# Changing a minibinder against a HigA antidote protein

The target is the HigA-family addiction module antidote protein from Brevundimonas.

Target sequence: MKRVVYPDRIQYRWTETDQVAKLAFPAHPGEIIRDEVLPAFGLSIVEVADALNVARPGFNNMLNGKRALTHEMALKIEAAFGVSAEMLTVAQNEYDLARARSRAREITAGIRKRAPFAA

Starting binder sequence: SEETKETIVKQAAFLIEIRLQLASTIIKMILEEGAKGGSPEETIRKVEEVIEAAGERIMQIIKEAIKELKEA

Predicted structure:
């Protein structure tokens, strides 16, 4: 069992960024972990990377939305913090699809709709 | 747009659920530590702080959602 950290108080993350990220576009789950989960426990990126037995650069990239949150990482976050791995993996999928939709014209260039077959 | 409003509501609900899961996890830890001994009053105080902090964050999320819904 991993060492459990007991914070003296849960605090909202107050940084030079806005209080709450914009909601109009699906957030990358790594950024949610960085902005909502880690501050609630008062833990640094280094402390969490070490606790999860993951490489710091890859972990940092995931937290900044530069690397996908994998199923393995989702399970590690769930074990450590009690956040649903299912919710995290759904969030990654929704983020990926939303990004792909911003490029839909390029991605679907030359694709034609087909008439349905009569039954 | 209606699609933007739907996204705002869905994202707010997602963040609120995350915050509730965090609060539950931390409260469980506080209760487990309290069960090993110590003051019941101190255990209650720690739980109260968690509930207060979670509520404050949830209200911030709701206020942001309402702001963005007006703009959408």
């Amino acid at each position: 069992m991993k060492r459990v950290v007991y914070p003296d108080r849960i605090q909202y993350r107050w940084t030079e960024t806005d209080q709450v990220a914009k909601l109009a576009f699906p957030a990358h789950p790594g950024e949610i972990i960085r902005d909502e989960v880690l501050p609630a426990f008062g833990l640094s990126i280094v402390e969490v990377a070490d606790a999860l037995n993951v490489a710091r650069p890859g972990f940092n990239n995931m937290l900044n939305g530069k690397r996908a949150l994998t199923h393995e990482m989702a399970l590690k976050i769930e074990a450590a913090f009690g956040v649903s791995a299912e919710m995290l993996t759904v969030a990654q999928n929704e983020y990926d699809l939303a990004r792909a939709r911003s490029r839909a014209r390029e991605i679907t260039a030359g694709i034609r709709k087909r008439a349905p077959f009569a039954a | 747009s209606e699609e933007t409003k739907e996204t705002i509501v869905k994202q707010a609900a997602f963040l609120i659920e995350i915050r509730l899961q965090l609060a539950s996890t931390i409260i469980k830890m506080i209760l487990e530590e309290g069960a090993k001994g110590g003051s019941p009053e101190e255990t209650i105080r720690k739980v109260e702080e968690v509930i207060e902090a979670a509520g404050e964050r949830i209200m911030q999320i709701i206020k942001e959602a309402i702001k963005e819904l007006k703009e959408a």

All structures and outcomes here are computed predictions, untested by experiment.

## Step 1: Ile8Arg/Glu49Asp

Ile8, in the binder's first helix, rests against target Leu23 and Ala24, while Glu49, in the second, has no steady partner. The predicted effect is negative, so the starting design remains the incumbent, the best so far. Asp49 forms a salt bridge with target Arg13, but Arg8 holds no steady contact, and binder Thr7 and Gln11 lose some packing. The new charge pair probably cannot repay that loss.

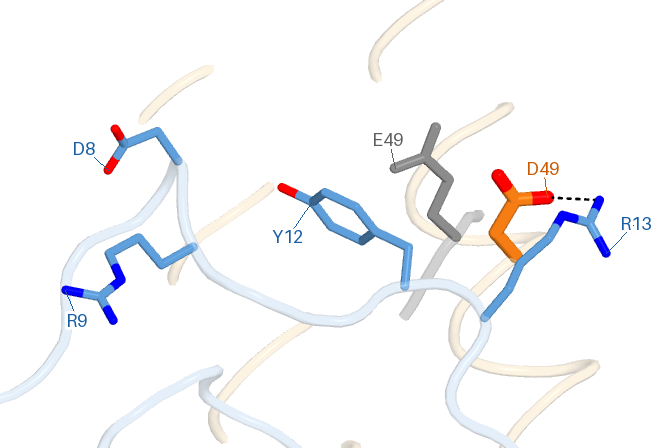
Glu49Asp near target Tyr12 and Arg13, with the old side chain gray, the new one orange and target residues blue. Only one of the repeated predictions is pictured each time, with dashes for its possible hydrogen bonds; the discussion ignores those that don't recur across predictions.

## Step 2: Arg19Lys/Thr25Leu

On the first helix, Arg19 grazes target Glu36 and Ala40, and Thr25 touches target Phe81 and hydrogen-bonds to its backbone. Predicted binding is reduced, and both changes are dropped. Lys19 gains a salt bridge and a backbone hydrogen bond with Glu36. Leu25 still meets Phe81 but has no hydroxyl to bond with it, which may be the cost.

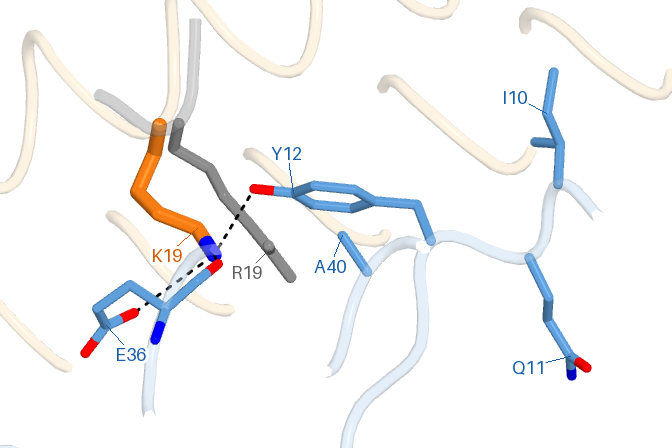
Arg19Lys beside target Glu36 and Ala40.

## Step 3: Phe14Leu/Ala65Ser

Phe14, on the first helix, lies against target Ile32, Met87 and Ala91; Ala65, on the second, brushes target Leu23. The pair is predicted to destabilize the complex severely and is discarded. The variant cannot be placed reliably on the target. Leucine may reach too little of the hydrophobic patch, though the serine could contribute.

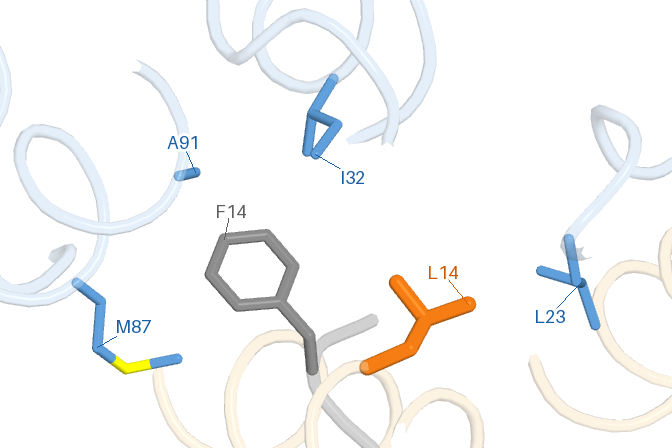
Phe14Leu laid onto the incumbent's pose, near target Ile32, Met87 and Ala91.

## Step 4: Glu33Val

Glu33, late in the first helix, makes no lasting target contact. Predicted binding is essentially unchanged, and the incumbent stays. Valine finds no partner either, suggesting that charge matters little here.

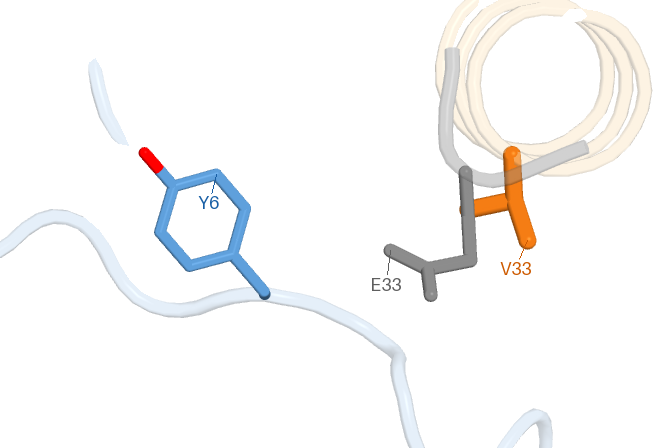
Glu33Val with target Tyr6.

## Step 5: Glu56Asp

Glu56, on the second helix, only skims target Tyr12. The predicted effect is neutral, and the change is not kept. The shorter aspartate has no steady contact, while binder Ala53 now meets Tyr12, apparently a minor exchange.

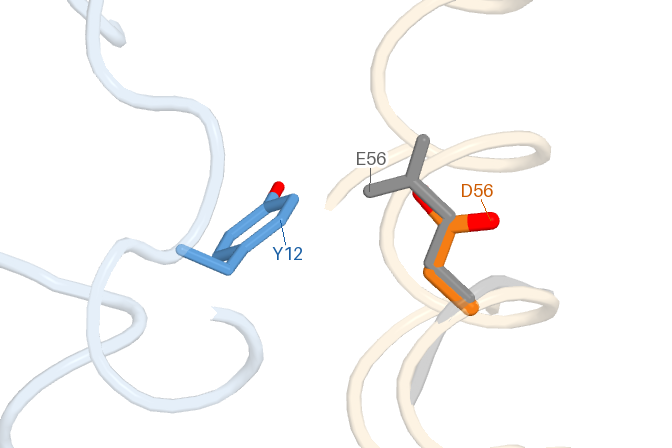
Glu56Asp with target Tyr12.

## Step 6: Leu22His

Leu22, on the first helix, sits among target Val37, Phe41 and Val83. Histidine is predicted to destabilize the complex, so leucine stays. His22 keeps Val37 and Phe41, loses Val83, and reaches target Phe81, bonding to its backbone. Burying a polar ring among hydrophobic groups probably costs more than the hydrogen bond returns.

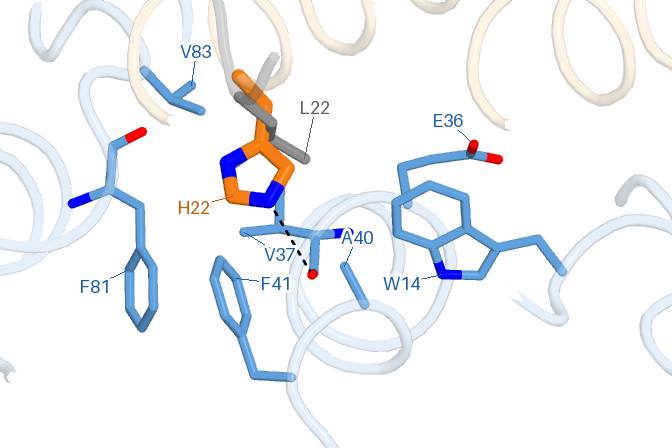
Leu22His among target Val37, Phe41, Phe81 and Val83.

## Step 7: Phe14Arg

Here Phe14, the partner of target Ile32, Met87 and Ala91, changes alone. The predicted effect is strongly negative, and the incumbent stands. No dependable bound arrangement emerges, plausibly because this nonpolar patch cannot compensate a charged group for losing its water.

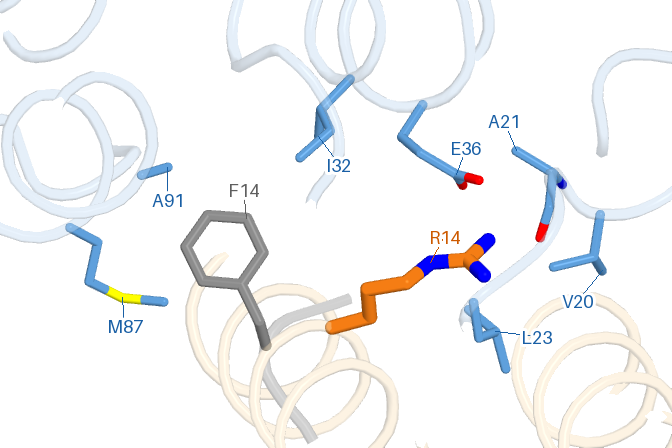
Phe14Arg superimposed on the incumbent's pose, with target Ile32, Met87 and Ala91.

## Step 8: Ile58Glu

Ile58, on the second helix, has no steady target partner. The change leaves predicted binding about the same and is not adopted. Glu58 also stays out of contact, which may explain the tolerance, although binder Arg19 now leans on target Glu36.

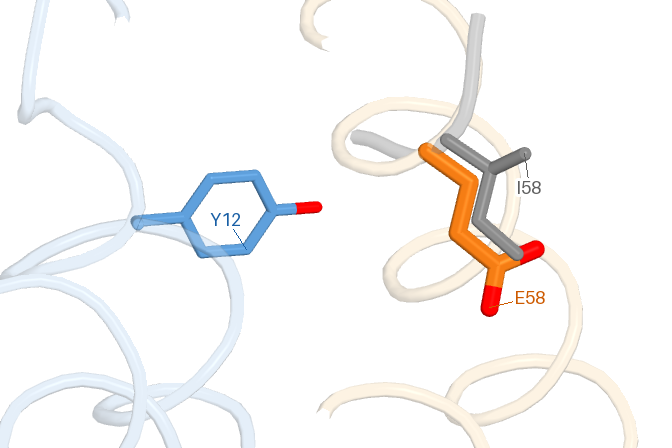
Ile58Glu with target Tyr12.

## Step 9: Glu33Ser/Glu64Gln

Binder Glu33 lacks a lasting contact, whereas Glu64, on the second helix, lies against target Val20 and Leu23. Together the changes are predicted neither to stabilize nor to destabilize the complex, and the incumbent holds. Ser33 remains free, Gln64 keeps both neighbours, and binder Ala53 picks up target Tyr12. Glutamine has nearly the shape of glutamate, so this packing seems not to need the charge.

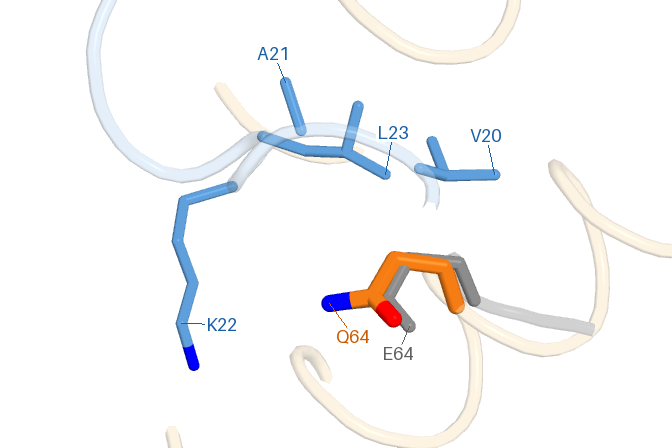
Glu64Gln beside target Val20 and Leu23.

## Step 10: Gln11Tyr/Glu71Pro

Gln11, on the first helix, touches target Leu23 and Pro26 and hydrogen-bonds to the backbone of target Ala27. Glu71, ending the second helix, has no steady contact. Predicted binding is sharply reduced, and the pair is rejected. The binder's placement becomes uncertain. A bulky tyrosine may fail to reproduce glutamine's bond and proline may fray the helix, but their effects cannot be separated.

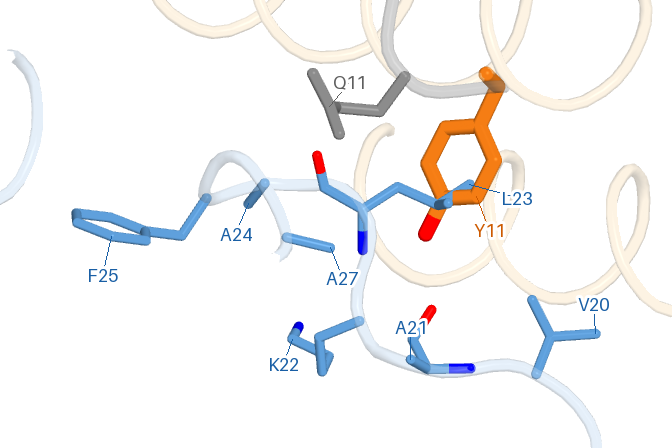
Gln11Tyr laid onto the incumbent's pose, near target Leu23, Phe25 and Ala27.

## Step 11: Phe14Met/Glu64Gln

Binder Phe14 contacts target Ile32, Met87 and Ala91, and binder Glu64 contacts target Val20 and Leu23. Predicted binding is improved, making this variant the incumbent. Met14 retains Ile32 and Met87, Gln64 retains its partners, and binder Arg57 gains a hydrogen bond to the backbone of target Thr17.

Gln64 made no evident difference alongside Ser33, which points toward methionine without isolating it. A flexible, unbranched, nonpolar chain may fit this patch in a way that branched leucine and charged arginine cannot.

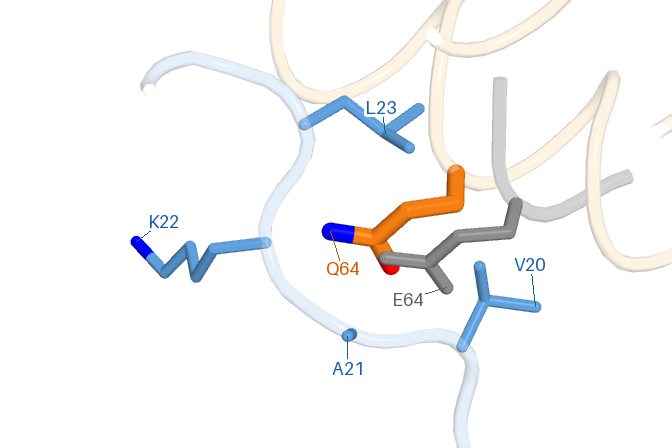
Glu64Gln with target Val20, Ala21, Lys22 and Leu23.

## Step 12: Ile18Leu/Glu56Leu

Ile18, midway along the first helix, presses against target Val83 and Met87; binder Glu56 has no steady partner. The predicted effect is strongly negative, and neither change survives. With no reliable placement, new contacts cannot be read. Position 56 tolerated aspartate, so suspicion falls on the altered branching at 18, though a hydrophobic residue at 56 could also hurt.

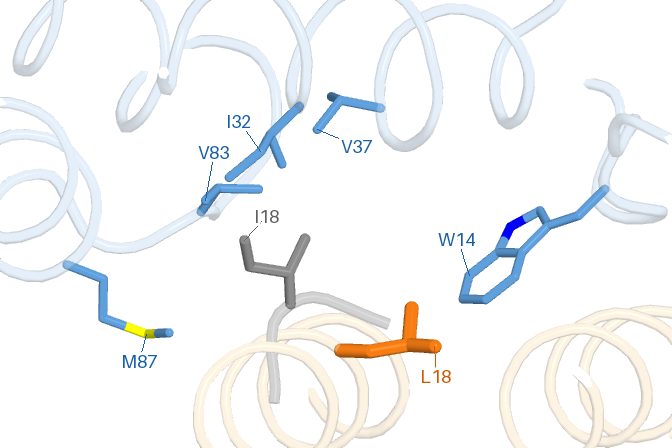
Ile18Leu superimposed on the incumbent's pose, near target Val83 and Met87.

## Step 13: Arg57Phe

From the second helix, Arg57 forms a salt bridge with target Glu36 and bonds to the backbone of target Thr17. Phenylalanine is predicted to destabilize the complex, so arginine is retained. The ring touches Glu36 but supplies neither polar interaction, the likely reason for the loss.

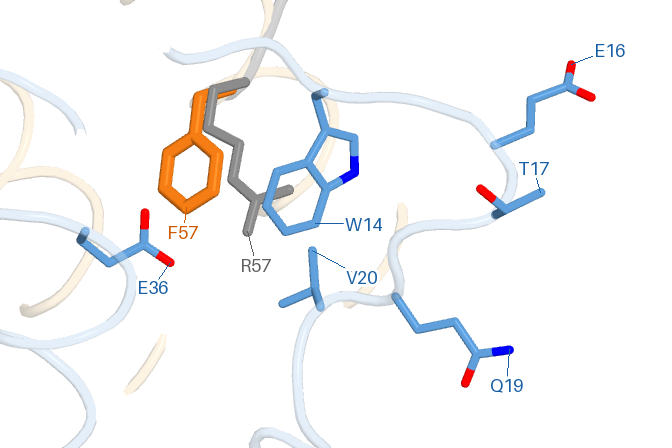
Arg57Phe near target Trp14, Thr17 and Glu36.

## Step 14: Leu22Met/Ala54Ser

In the incumbent, Leu22 touches target Trp14, Val37, Phe41 and Val83, and Ala54, on the second helix, also meets Trp14. Predicted binding is about unchanged, and the pair is left behind. Met22 trades Trp14 for target Glu36 and Ala40, while Ser54 has no steady contact. Methionine seems acceptable here, although opposing effects could be cancelling.

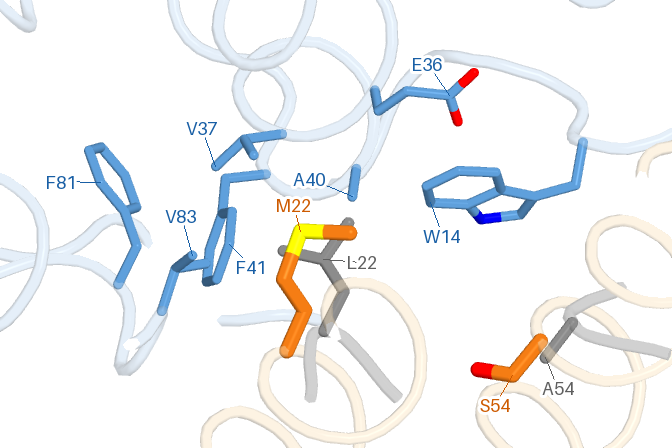
Leu22Met/Ala54Ser with target Trp14, Val37, Ala40 and Phe41.

## Step 15: Leu22Ile

Binder Leu22, still against target Trp14, Val37, Phe41 and Val83, becomes its isomer. The predicted effect is positive, and Ile22 joins the incumbent. It keeps only Val37 and Phe41, while binder Thr25 gains Phe41 and some contacts elsewhere lapse. The contacts alone do not explain the gain; branching nearer the backbone may give a snugger fit.

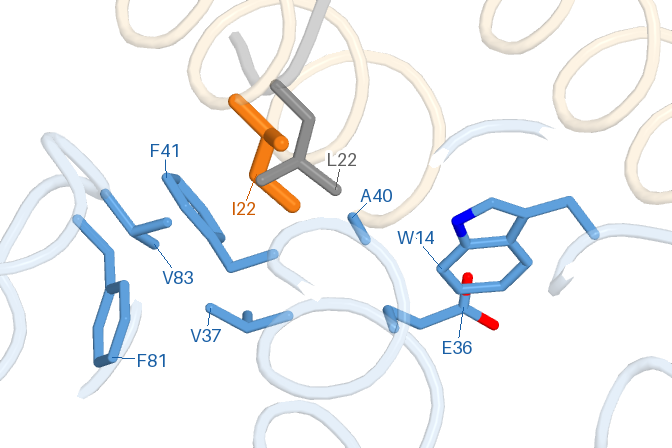
Leu22Ile among target Trp14, Val37, Phe41 and Val83.

## Step 16: Arg19His/Ile26Lys

On the first helix, Arg19 now brushes target Trp14 and Ala40, and Ile26 rests on target Ile10 and Phe41. These changes are predicted to stabilize the complex, and both are kept. His19 lies against target Trp14 and Glu36, hydrogen-bonding to the latter. Lys26 preserves isoleucine's contacts, adds Ala40, and bonds to the backbones of Ile10 and Ala40.

Lysine's carbon chain can pack while its amine reaches backbone oxygens, which probably suits this site. Either change, or both, may account for the gain.

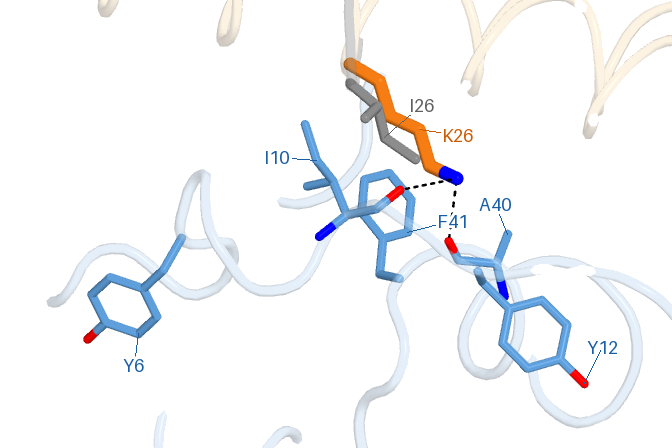
Ile26Lys beside target Ile10, Ala40 and Phe41.

## The resulting design

The best design carries Phe14Met/Arg19His/Leu22Ile/Ile26Lys/Glu64Gln. Its predicted binding is greatly improved over the start, and its interface is modelled with confidence.

Final binder sequence: SEETKETIVKQAAMLIEIHLQIASTKIKMILEEGAKGGSPEETIRKVEEVIEAAGERIMQIIKQAIKELKEA

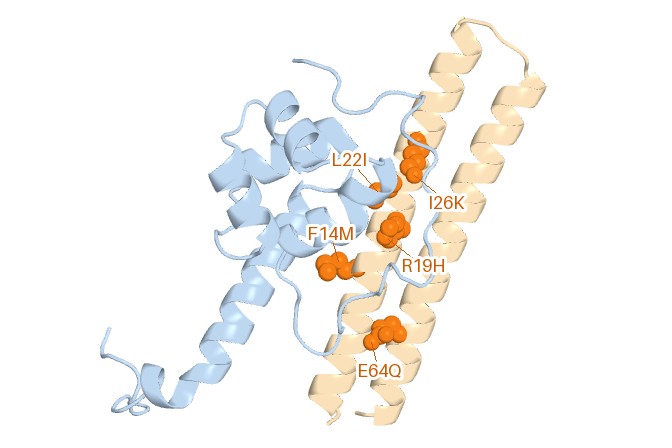
The final complex, with the target pale blue, the binder pale orange and side chains that differ from the start as orange spheres.

## What this target wants from a binder

The predictions favor a nonpolar stripe along the binder's first helix: Met14 against target Ile32 and Met87, Ile18 against target Val83 and Met87, and Ile22 against target Val37, Ala40 and Phe41. Shape appears to matter, since even isomers differ at 22.

Around this stripe, favored designs bond to the target's backbone through binder Gln11, Gln21, Thr25 and Lys26, and engage target Glu36 through binder His19 and Arg57. Binder Ile8 and Gln64 cover the target loop around Leu23, while binder positions 33 and 58 tolerate the replacements tried.

The predictions argue against arginine at 14, histidine at 22 and phenylalanine at 57. Paired changes cast less certain doubt on arginine at 8, tyrosine at 11, and leucine at 14, 18 or 25. New polar contacts appear most useful when the existing packing and hydrogen bonds survive.